Substitutions in a minibinder against a beta-ketoacyl synthase N-terminal domain-containing protein

The target is a beta-ketoacyl synthase N-terminal domain-containing protein from Pasteurellaceae.

Target sequence: MEVIAEFQVTEQLDDKTLRQRLKELGVDARRLSRFTQLALLGALNLREFVNGESAVYLGSNFNSPSKFYKMFNNLLQEHLPSPLDFMANINNAAVFQIAQSLDLQGAGIFLALEKHEMAKLFDLAELDLAPNQTALIGWVFEHPQQHQQDESCWWVVRGL

Starting binder sequence: MKRYLVFIRAKSFDEAVERLKKVYRVFSGDPEELREFIKKIRSDFVVADDDDNDRKVYMFILEV

In silico complex, binder last:
């Protein structure tokens, strides 16, 4: 597997500026979460390196592990309604929005990861990609209070 | 034991499960334990539907 391009969002952007940048890239982001907007801003800057067959692999430290343990235990033990009640805003599914915006038909996978686990996402892409298939691999982090600590780091890879 | 939230955009549940097996392999999981884990999750759990592209987004909680 070969890395053929990379892009990192380096500018601190408030919500208004972020929406304006996405509008310049052809996306109406008014109903999208900031996390999804950060993801789109990074991924769309690499559009020239992908095509309709391309895949998307996204990692993020979305929430603390304790929140995921609580959600997981509630789902298995208490027979809660579908996870749609907790994650009902599908507009915030960044992989879905990237695939729609770039018209991608390849795999779309999101993993809730720690940043130091990103090598596993590259390993997944190497295992999953067909020869010559391109993919976006991304790391996105929305800081809860300080936008200058937000991250959107992207790579385009090609299967061998 | 670690737990991972996984979203997979795919044409069908069967395709999503095949990709989930690859995720499990990358994290050095036991394939037999994956089969028992899948029995514990709802097979029809879809968090997004892209009818224009005949795709759905499936959510899994993967335990390794």

All structures and binding effects described here come from computation rather than measurement.

1. Ile8Tyr/Val46Gln/Asp49Glu makes predicted binding much weaker than in the starting design, which remains the running best. Tyr8, in the binder's first strand, rests on target Ile109 as isoleucine did, but binder Arg19 loses that residue, perhaps crowded by the larger ring. Position 46 has no steady contact either way, and loop residue 49 gives up a faint one with target Phe96.

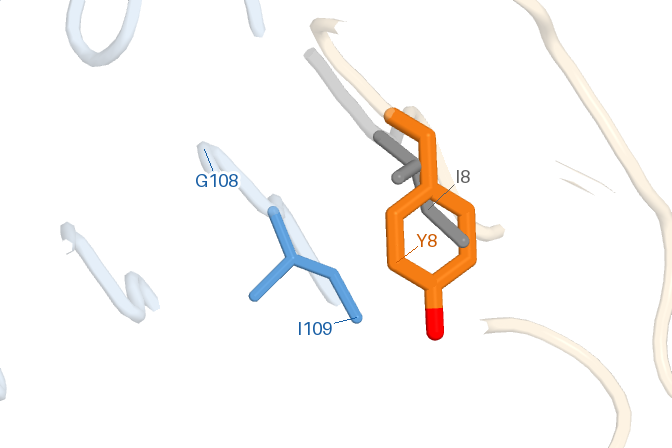
Ile8Tyr beside target Gly108 and Ile109, with the old side chain in gray, the new one in orange and target residues in blue. These views use one predicted model apiece and draw its polar contacts as dashes; only those that persist from model to model count as bonds in the text.

2. With Arg9Gln, predicted affinity is essentially unchanged, and the variant is not adopted. Glutamine keeps the first strand's backbone hydrogen bond to target Gly108, but loses arginine's packing on target Ala99 and its hydrogen bond to the target Leu104 backbone. Binder Arg55 shifts from target Gln105 to that backbone, which may compensate.

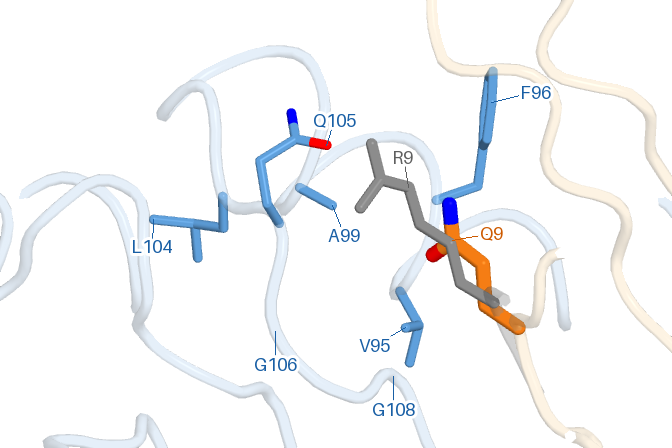
Arg9Gln with target Phe96, Ala99, Leu104, Gln105 and Gly108.

3. Predicted binding is weaker for Phe27Tyr/Arg42Lys/Asn53Gln. In the first helix, Phe27 lies against target Leu111 and Lys120, whereas the more polar tyrosine keeps only Lys120. Nearby, binder Lys2 and Tyr4 lose their hold on target Glu117, suggesting that the added hydroxyl unsettles this corner. Loop residue 53 moves its hydrogen bond from target Gln105 to Asp103, and position 42 stays out of contact.

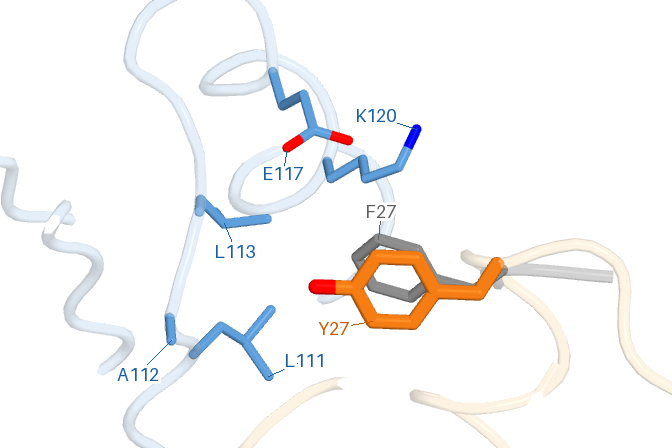
Phe27Tyr with target Leu111, Leu113, Glu117 and Lys120.

4. Ala48Ile increases predicted affinity and is carried forward as the running best. Alanine in the second strand has no steady target contact, while isoleucine just reaches target Ile90. Binder Val46 also settles onto target Phe72, although binder Asn53 loses its hydrogen bond to target Gln105. The larger, beta-branched side chain may help by steadying the strand against this hydrophobic surface.

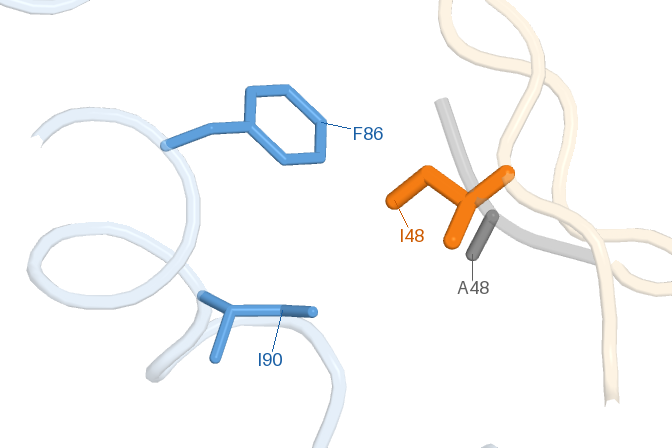
Ala48Ile near target Phe86 and Ile90, with the old binder laid onto the new pose.

5. Leu5Pro lowers predicted affinity. Proline retains the first strand's backbone hydrogen bond to target Ala112, presumably through its carbonyl, since it has no amide hydrogen. It stays on target Phe68 and adds packing on Tyr69 and Ala112, but loses Phe62. Binder Val46 also leaves target Phe72, so the rigid ring may slightly reposition the sheet in this setting.

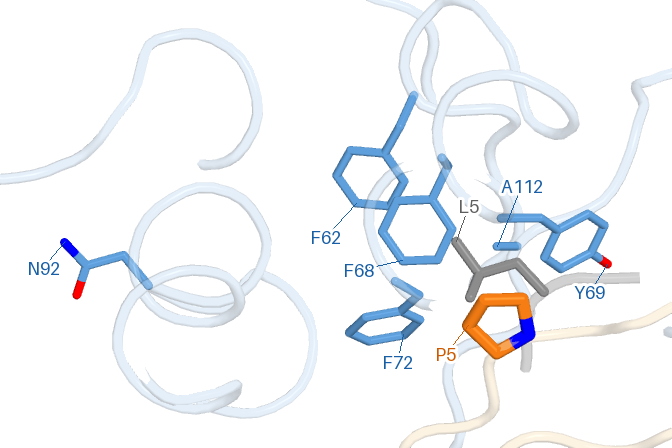
Leu5Pro with target Phe62, Phe68, Tyr69 and Ala112.

6. For Val6Tyr/Phe7Asn/Val26Phe, predicted binding is far weaker, and the binder cannot be placed on the target with confidence. In the running best, Val6 meets target Leu111, Phe7 meets target Phe68 and Phe110, and helical Val26 sits against target Lys120, Asp123 and Leu124. Enlarging both valines while making position 7 polar plausibly spoils the fit, but no reliable new contacts are available to show how.

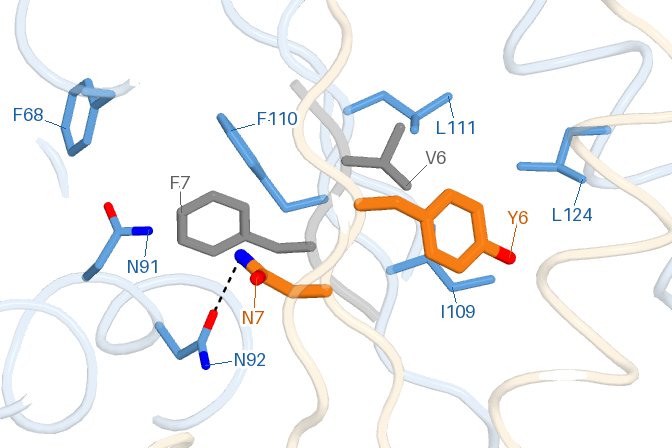
Phe7Asn and Val6Tyr with target Phe68, Phe110, Leu111 and Leu124.

7. Phe7Ile on its own gives weaker predicted binding. Isoleucine preserves the packing and backbone hydrogen bond with target Phe110, but touches target Asn92 in place of Phe68. New contacts from the binder's first helix do not make up the difference. A phenyl ring seems better able to span the target's two aromatic side chains.

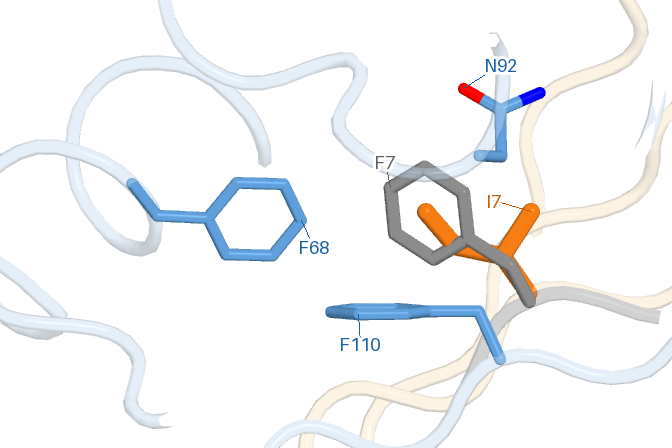
Phe7Ile with target Phe68, Asn92 and Phe110.

8. Predicted affinity falls sharply with Phe7Tyr/Ile8Leu/Asp44Tyr. Like isoleucine, Tyr7 keeps target Phe110 and exchanges Phe68 for Asn92, so an aromatic ring alone does not secure the original contacts. Leu8 still rests on target Ile109. Loop residue 44 loses target Leu76 and binder Val46 loses target Phe72, so the cost may be shared between the first strand and this hydrophobic patch.

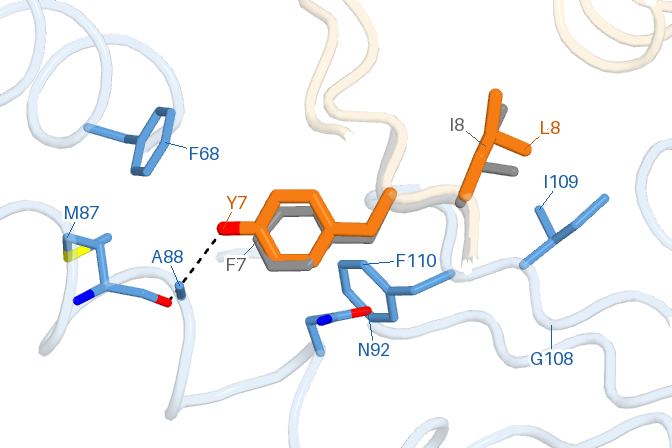
Phe7Tyr and Ile8Leu with target Phe68, Asn92, Ile109 and Phe110.

9. Tyr4Asn/Leu5Ile/Lys22Arg greatly weakens predicted binding. Tyr4, in the first strand, both packs against and hydrogen-bonds to target Glu117; the shorter asparagine does neither and only grazes target Ala112. Ile5 keeps target Phe68 but not Phe62. Helical Arg22 reproduces lysine's contacts, including the salt bridge to target Asp128, which makes the strand substitutions the likelier causes.

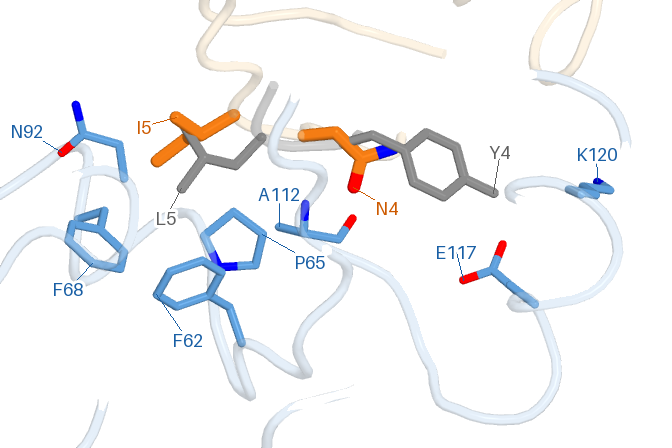
Leu5Ile and Tyr4Asn with target Phe62, Phe68, Ala112 and Glu117.

10. Leu5Phe/Phe27Ile/Ile48Met decreases predicted affinity. Phe5 spreads over target Pro65, Phe68, Tyr69 and Ala112 while losing Phe62, and Met48 packs more fully on target Ile90. Ile27, however, only skims target Leu111 and Lys120, where phenylalanine packs. That thinner coverage may outweigh the gains, although no substitution is isolated.

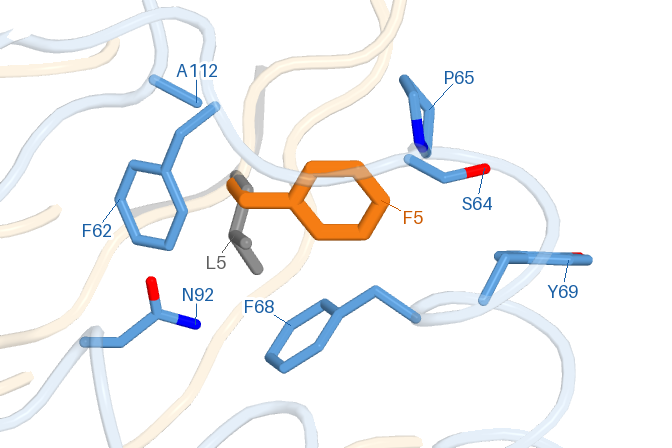
Leu5Phe with target Phe62, Pro65, Phe68, Tyr69 and Ala112.

11. Predicted binding is stronger with Leu5Pro/Gly29Asp/Arg55Phe, and all three enter the running best. This time Pro5 keeps target Phe62 as well as Phe68, and adds packing on Ala112. Loop residue Phe55 rests on target Gln105 without arginine's hydrogen bonds, while position 29 has no steady contact before or after. Binder Arg9 gains target Phe96 and binder Val23 gains target Ile109 and Leu111, though binder contacts with target Leu127 and that of binder Val6 with target Leu111 lapse. Since Leu5Pro alone lowers predicted affinity, the gain presumably depends on one or both accompanying substitutions.

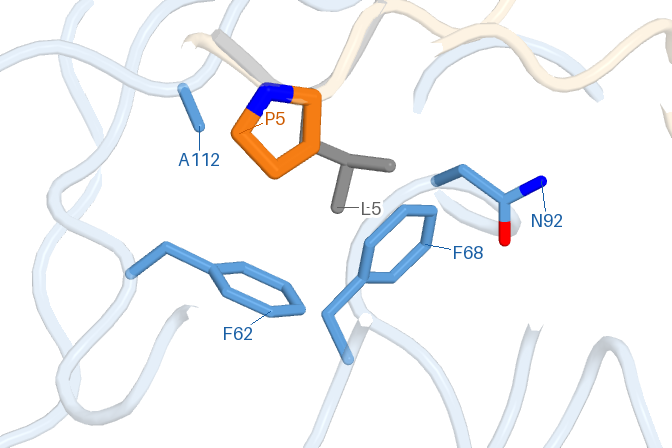
Leu5Pro with target Phe62, Phe68, Asn92 and Ala112.

12. Arg19Lys/Lys21Glu/Phe27Met, all in the first helix, reduces predicted affinity. Lys19 preserves the salt bridge to target Asp128 and adds packing on target Ile109, while position 21 remains out of contact. Met27 keeps target Lys120 but lies on Leu113 instead of Leu111. The contacts offer no clear explanation; losing the rigid ring or reversing the charge at position 21 could contribute.

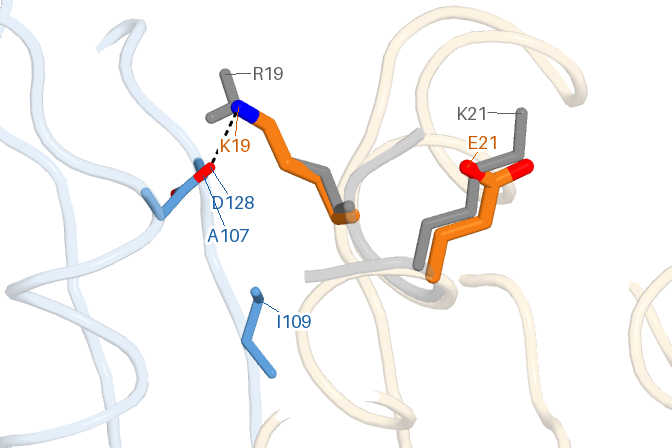
Arg19Lys and Lys21Glu, shown with target Ala107, Ile109 and Asp128.

13. Arg19Lys/Val46Leu/Val57Leu raises predicted affinity and becomes the running best. Lys19 keeps arginine's contacts with target Ala107 and Asp128. In the second strand, Leu46 covers target Phe72, Leu75 and Leu76, as valine does. In the third, Leu57 stays on target Phe96 and trades Met87 for Ala93. Binder Phe55 also reaches target Phe96, while binder Met59 leaves target Phe72. The longer leucines may fill these nonpolar surfaces better, but their contributions are not separated.

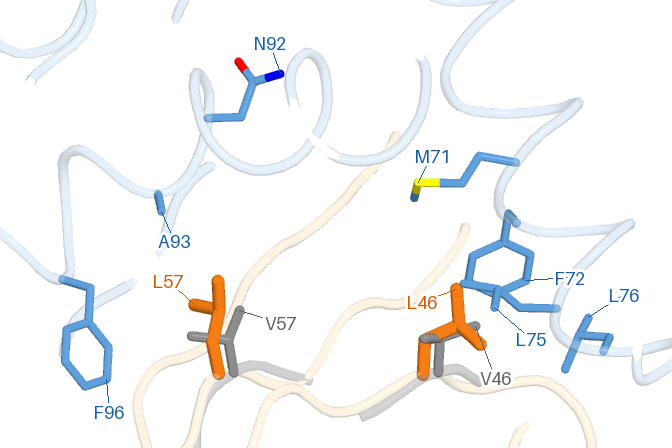
Val46Leu and Val57Leu with target Phe72, Leu75, Leu76, Ala93 and Phe96.

14. With Phe27Met/Asn53Thr/Ile61Pro, predicted binding is much weaker. Met27 adds target Leu111 to the Leu113 and Lys120 contacts now made by phenylalanine, but Thr53 loses asparagine's hydrogen bond to target Gln100. Pro61 keeps target Tyr69 and Phe72 while losing Phe68. Proline also removes a backbone hydrogen-bond donor from the third strand and may distort the binder's sheet.

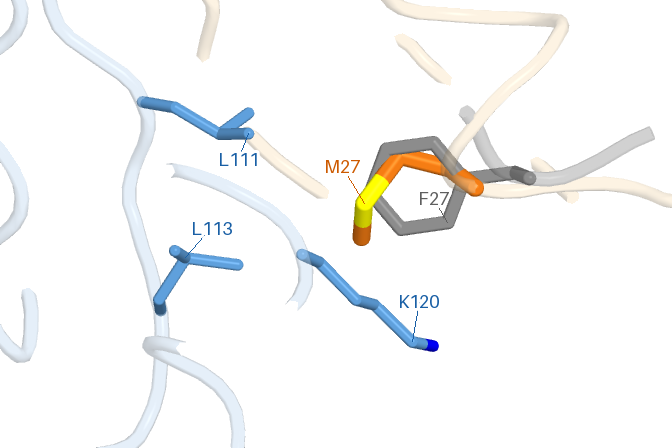
Phe27Met with target Leu111, Leu113 and Lys120.

15. A large decrease in predicted affinity follows Phe27Leu/Leu46Asn/Asn53Arg. Leu27 only brushes target Leu111, Leu113 and Lys120. Asn46 keeps leucine's neighbours, target Phe72, Leu75 and Leu76, but sets a polar amide against side chains that cannot hydrogen-bond to it, which is probably costly. Arg53 exchanges the hydrogen bond to target Gln100 for a salt bridge to target Asp103, without rescuing the variant.

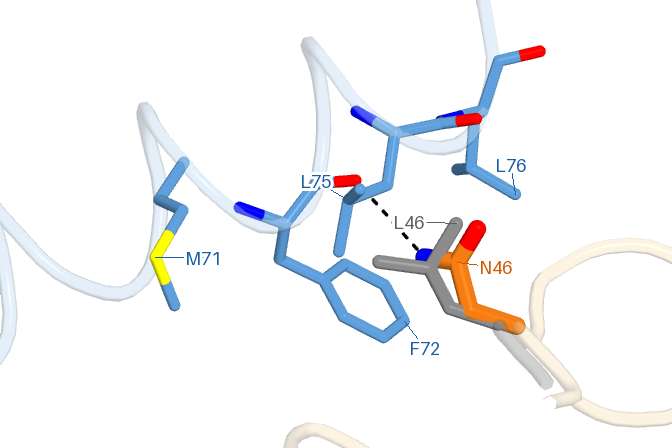
Leu46Asn with target Met71, Phe72, Leu75 and Leu76.

16. Ile61Met leaves predicted binding about the same, and the running best keeps isoleucine. Methionine retains target Phe68 and Tyr69 but loses Phe72. This third-strand position apparently tolerates another sizeable hydrophobic side chain, and its own contact with target Phe72 seems dispensable.

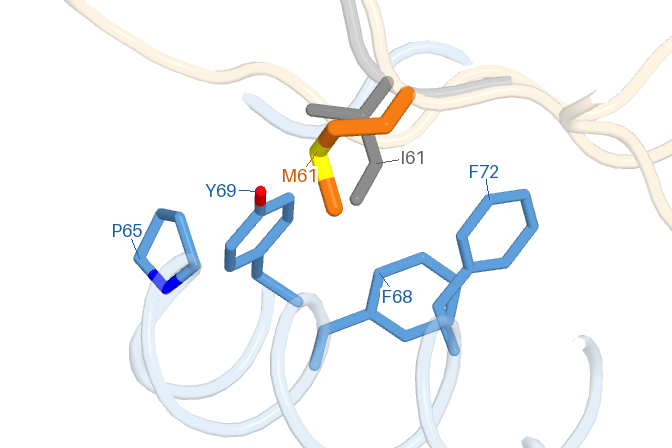
Ile61Met with target Pro65, Phe68, Tyr69 and Phe72.

17. Predicted affinity decreases for Arg3Ile/Lys19His/Phe27Met. Ile3, in the first strand, keeps target Tyr69 and adds Pro65, and Met27 again adds target Leu111. His19 gains target Ile109 as binder Val23 loses it, and forms a hydrogen bond to target Asp128 in place of lysine's salt bridge. A largely neutral histidine may be a poorer partner for that carboxylate, although the ring at position 27 is lost as well.

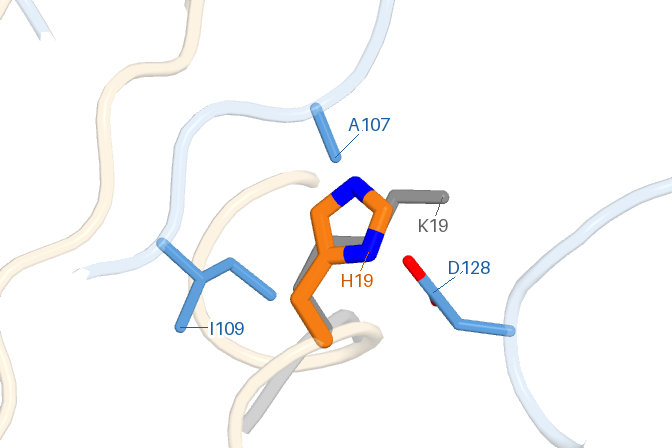
Lys19His with target Ala107, Ile109 and Asp128.

18. Phe27Ala/Phe45Ile/Asn53Glu yields far weaker predicted binding. None of the new side chains holds a steady target contact. Position 27 loses target Leu113 and Lys120, loop residue 45 its light touch on target Phe72 and Leu76, and position 53 its hydrogen bond to target Gln100. Binder Tyr4 gains target Leu111 and Lys120, but this probably cannot offset the space left by the missing Phe27 ring.

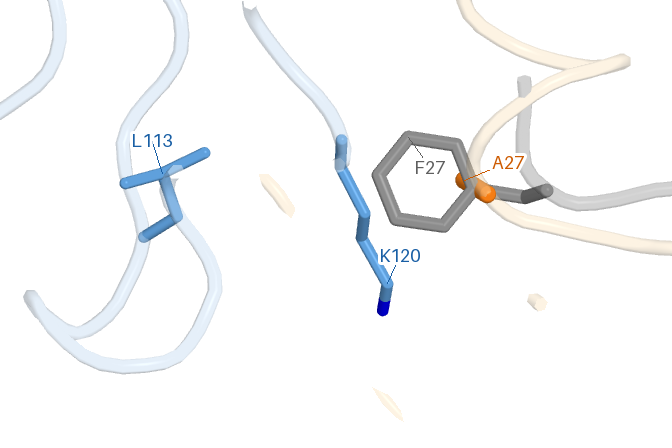
Phe27Ala with target Leu113 and Lys120.

19. Val26Ala/Asp44Gly/Ile61Val weakens predicted binding. Ala26 stays on target Asp123 and Leu124, with a backbone hydrogen bond to target Lys120 replacing valine's packing there. Gly44 loses target Leu76, and Val61 keeps only target Tyr69, giving up Phe68 and Phe72. Binder Leu46 also slips off target Phe72 and Leu75. Despite new contacts from neighbouring binder residues, the smaller side chains appear to leave the interface underfilled.

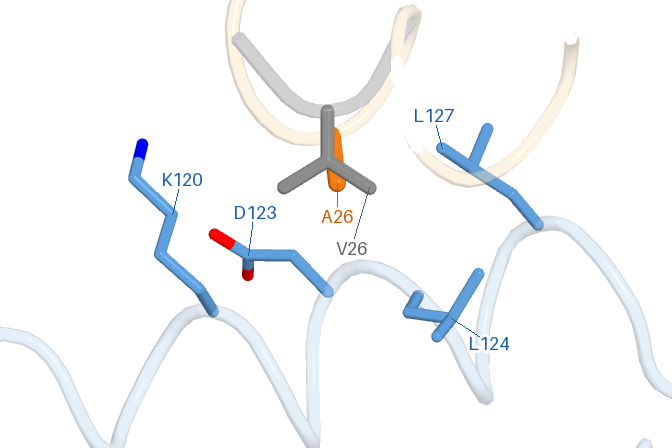
Val26Ala with target Lys120, Asp123, Leu124 and Leu127.

The best design overall is variant 13, which carries Leu5Pro/Arg19Lys/Gly29Asp/Val46Leu/Ala48Ile/Arg55Phe/Val57Leu relative to the start. Its predicted binding is much stronger than that of the starting design, and its interface is modelled with confidence.

Final binder sequence: MKRYPVFIRAKSFDEAVEKLKKVYRVFSDDPEELREFIKKIRSDFLVIDDDDNDFKLYMFILEV

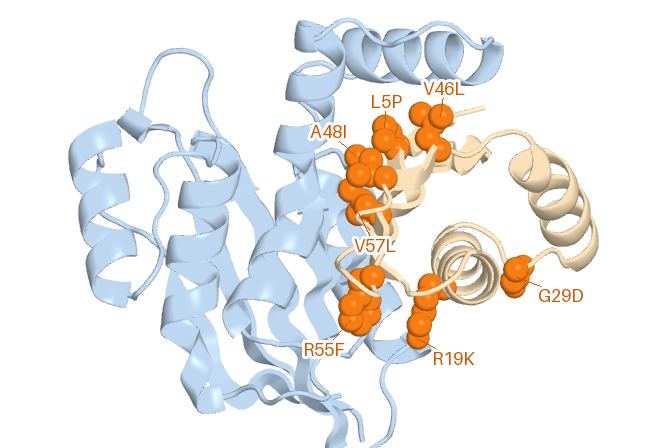
The whole final complex, with the target in pale blue, the binder in pale orange and side chains that differ from the start as orange spheres.

The predictions favor a binder whose first strand pairs with the target's edge strand, with backbone hydrogen bonds from binder positions 5, 7 and 9 to target Ala112, Phe110 and Gly108. Position 7 is best as phenylalanine, spanning target Phe68 and Phe110, and Tyr4 suits target Glu117. Position 9 accepts arginine or glutamine, whereas proline at position 5 is favored only alongside other substitutions.

On one side of this strand, the predictions favor a helix with a positive side chain at positions 19 and 22 facing target Asp128, valines at 23 and 26 against target Leu124, and Phe27 against target Leu113 and Lys120. Every variant replacing Phe27 has weaker predicted binding, although each also carries other substitutions.

On the other side, they favor sizeable hydrophobic residues: Leu46 on target Phe72, Leu75 and Leu76; Ile48 on target Phe86; Phe55 and Leu57 on target Phe96; and isoleucine or methionine at position 61 on target Phe68 and Tyr69. Of these, only Ile48 increases predicted affinity as a lone substitution. Mostly on the evidence of combined substitutions, the predictions argue against polar residues at positions 7 and 46, smaller side chains at 4, 26, 27 and 61, tyrosine at 6 or 8, and proline in the third strand.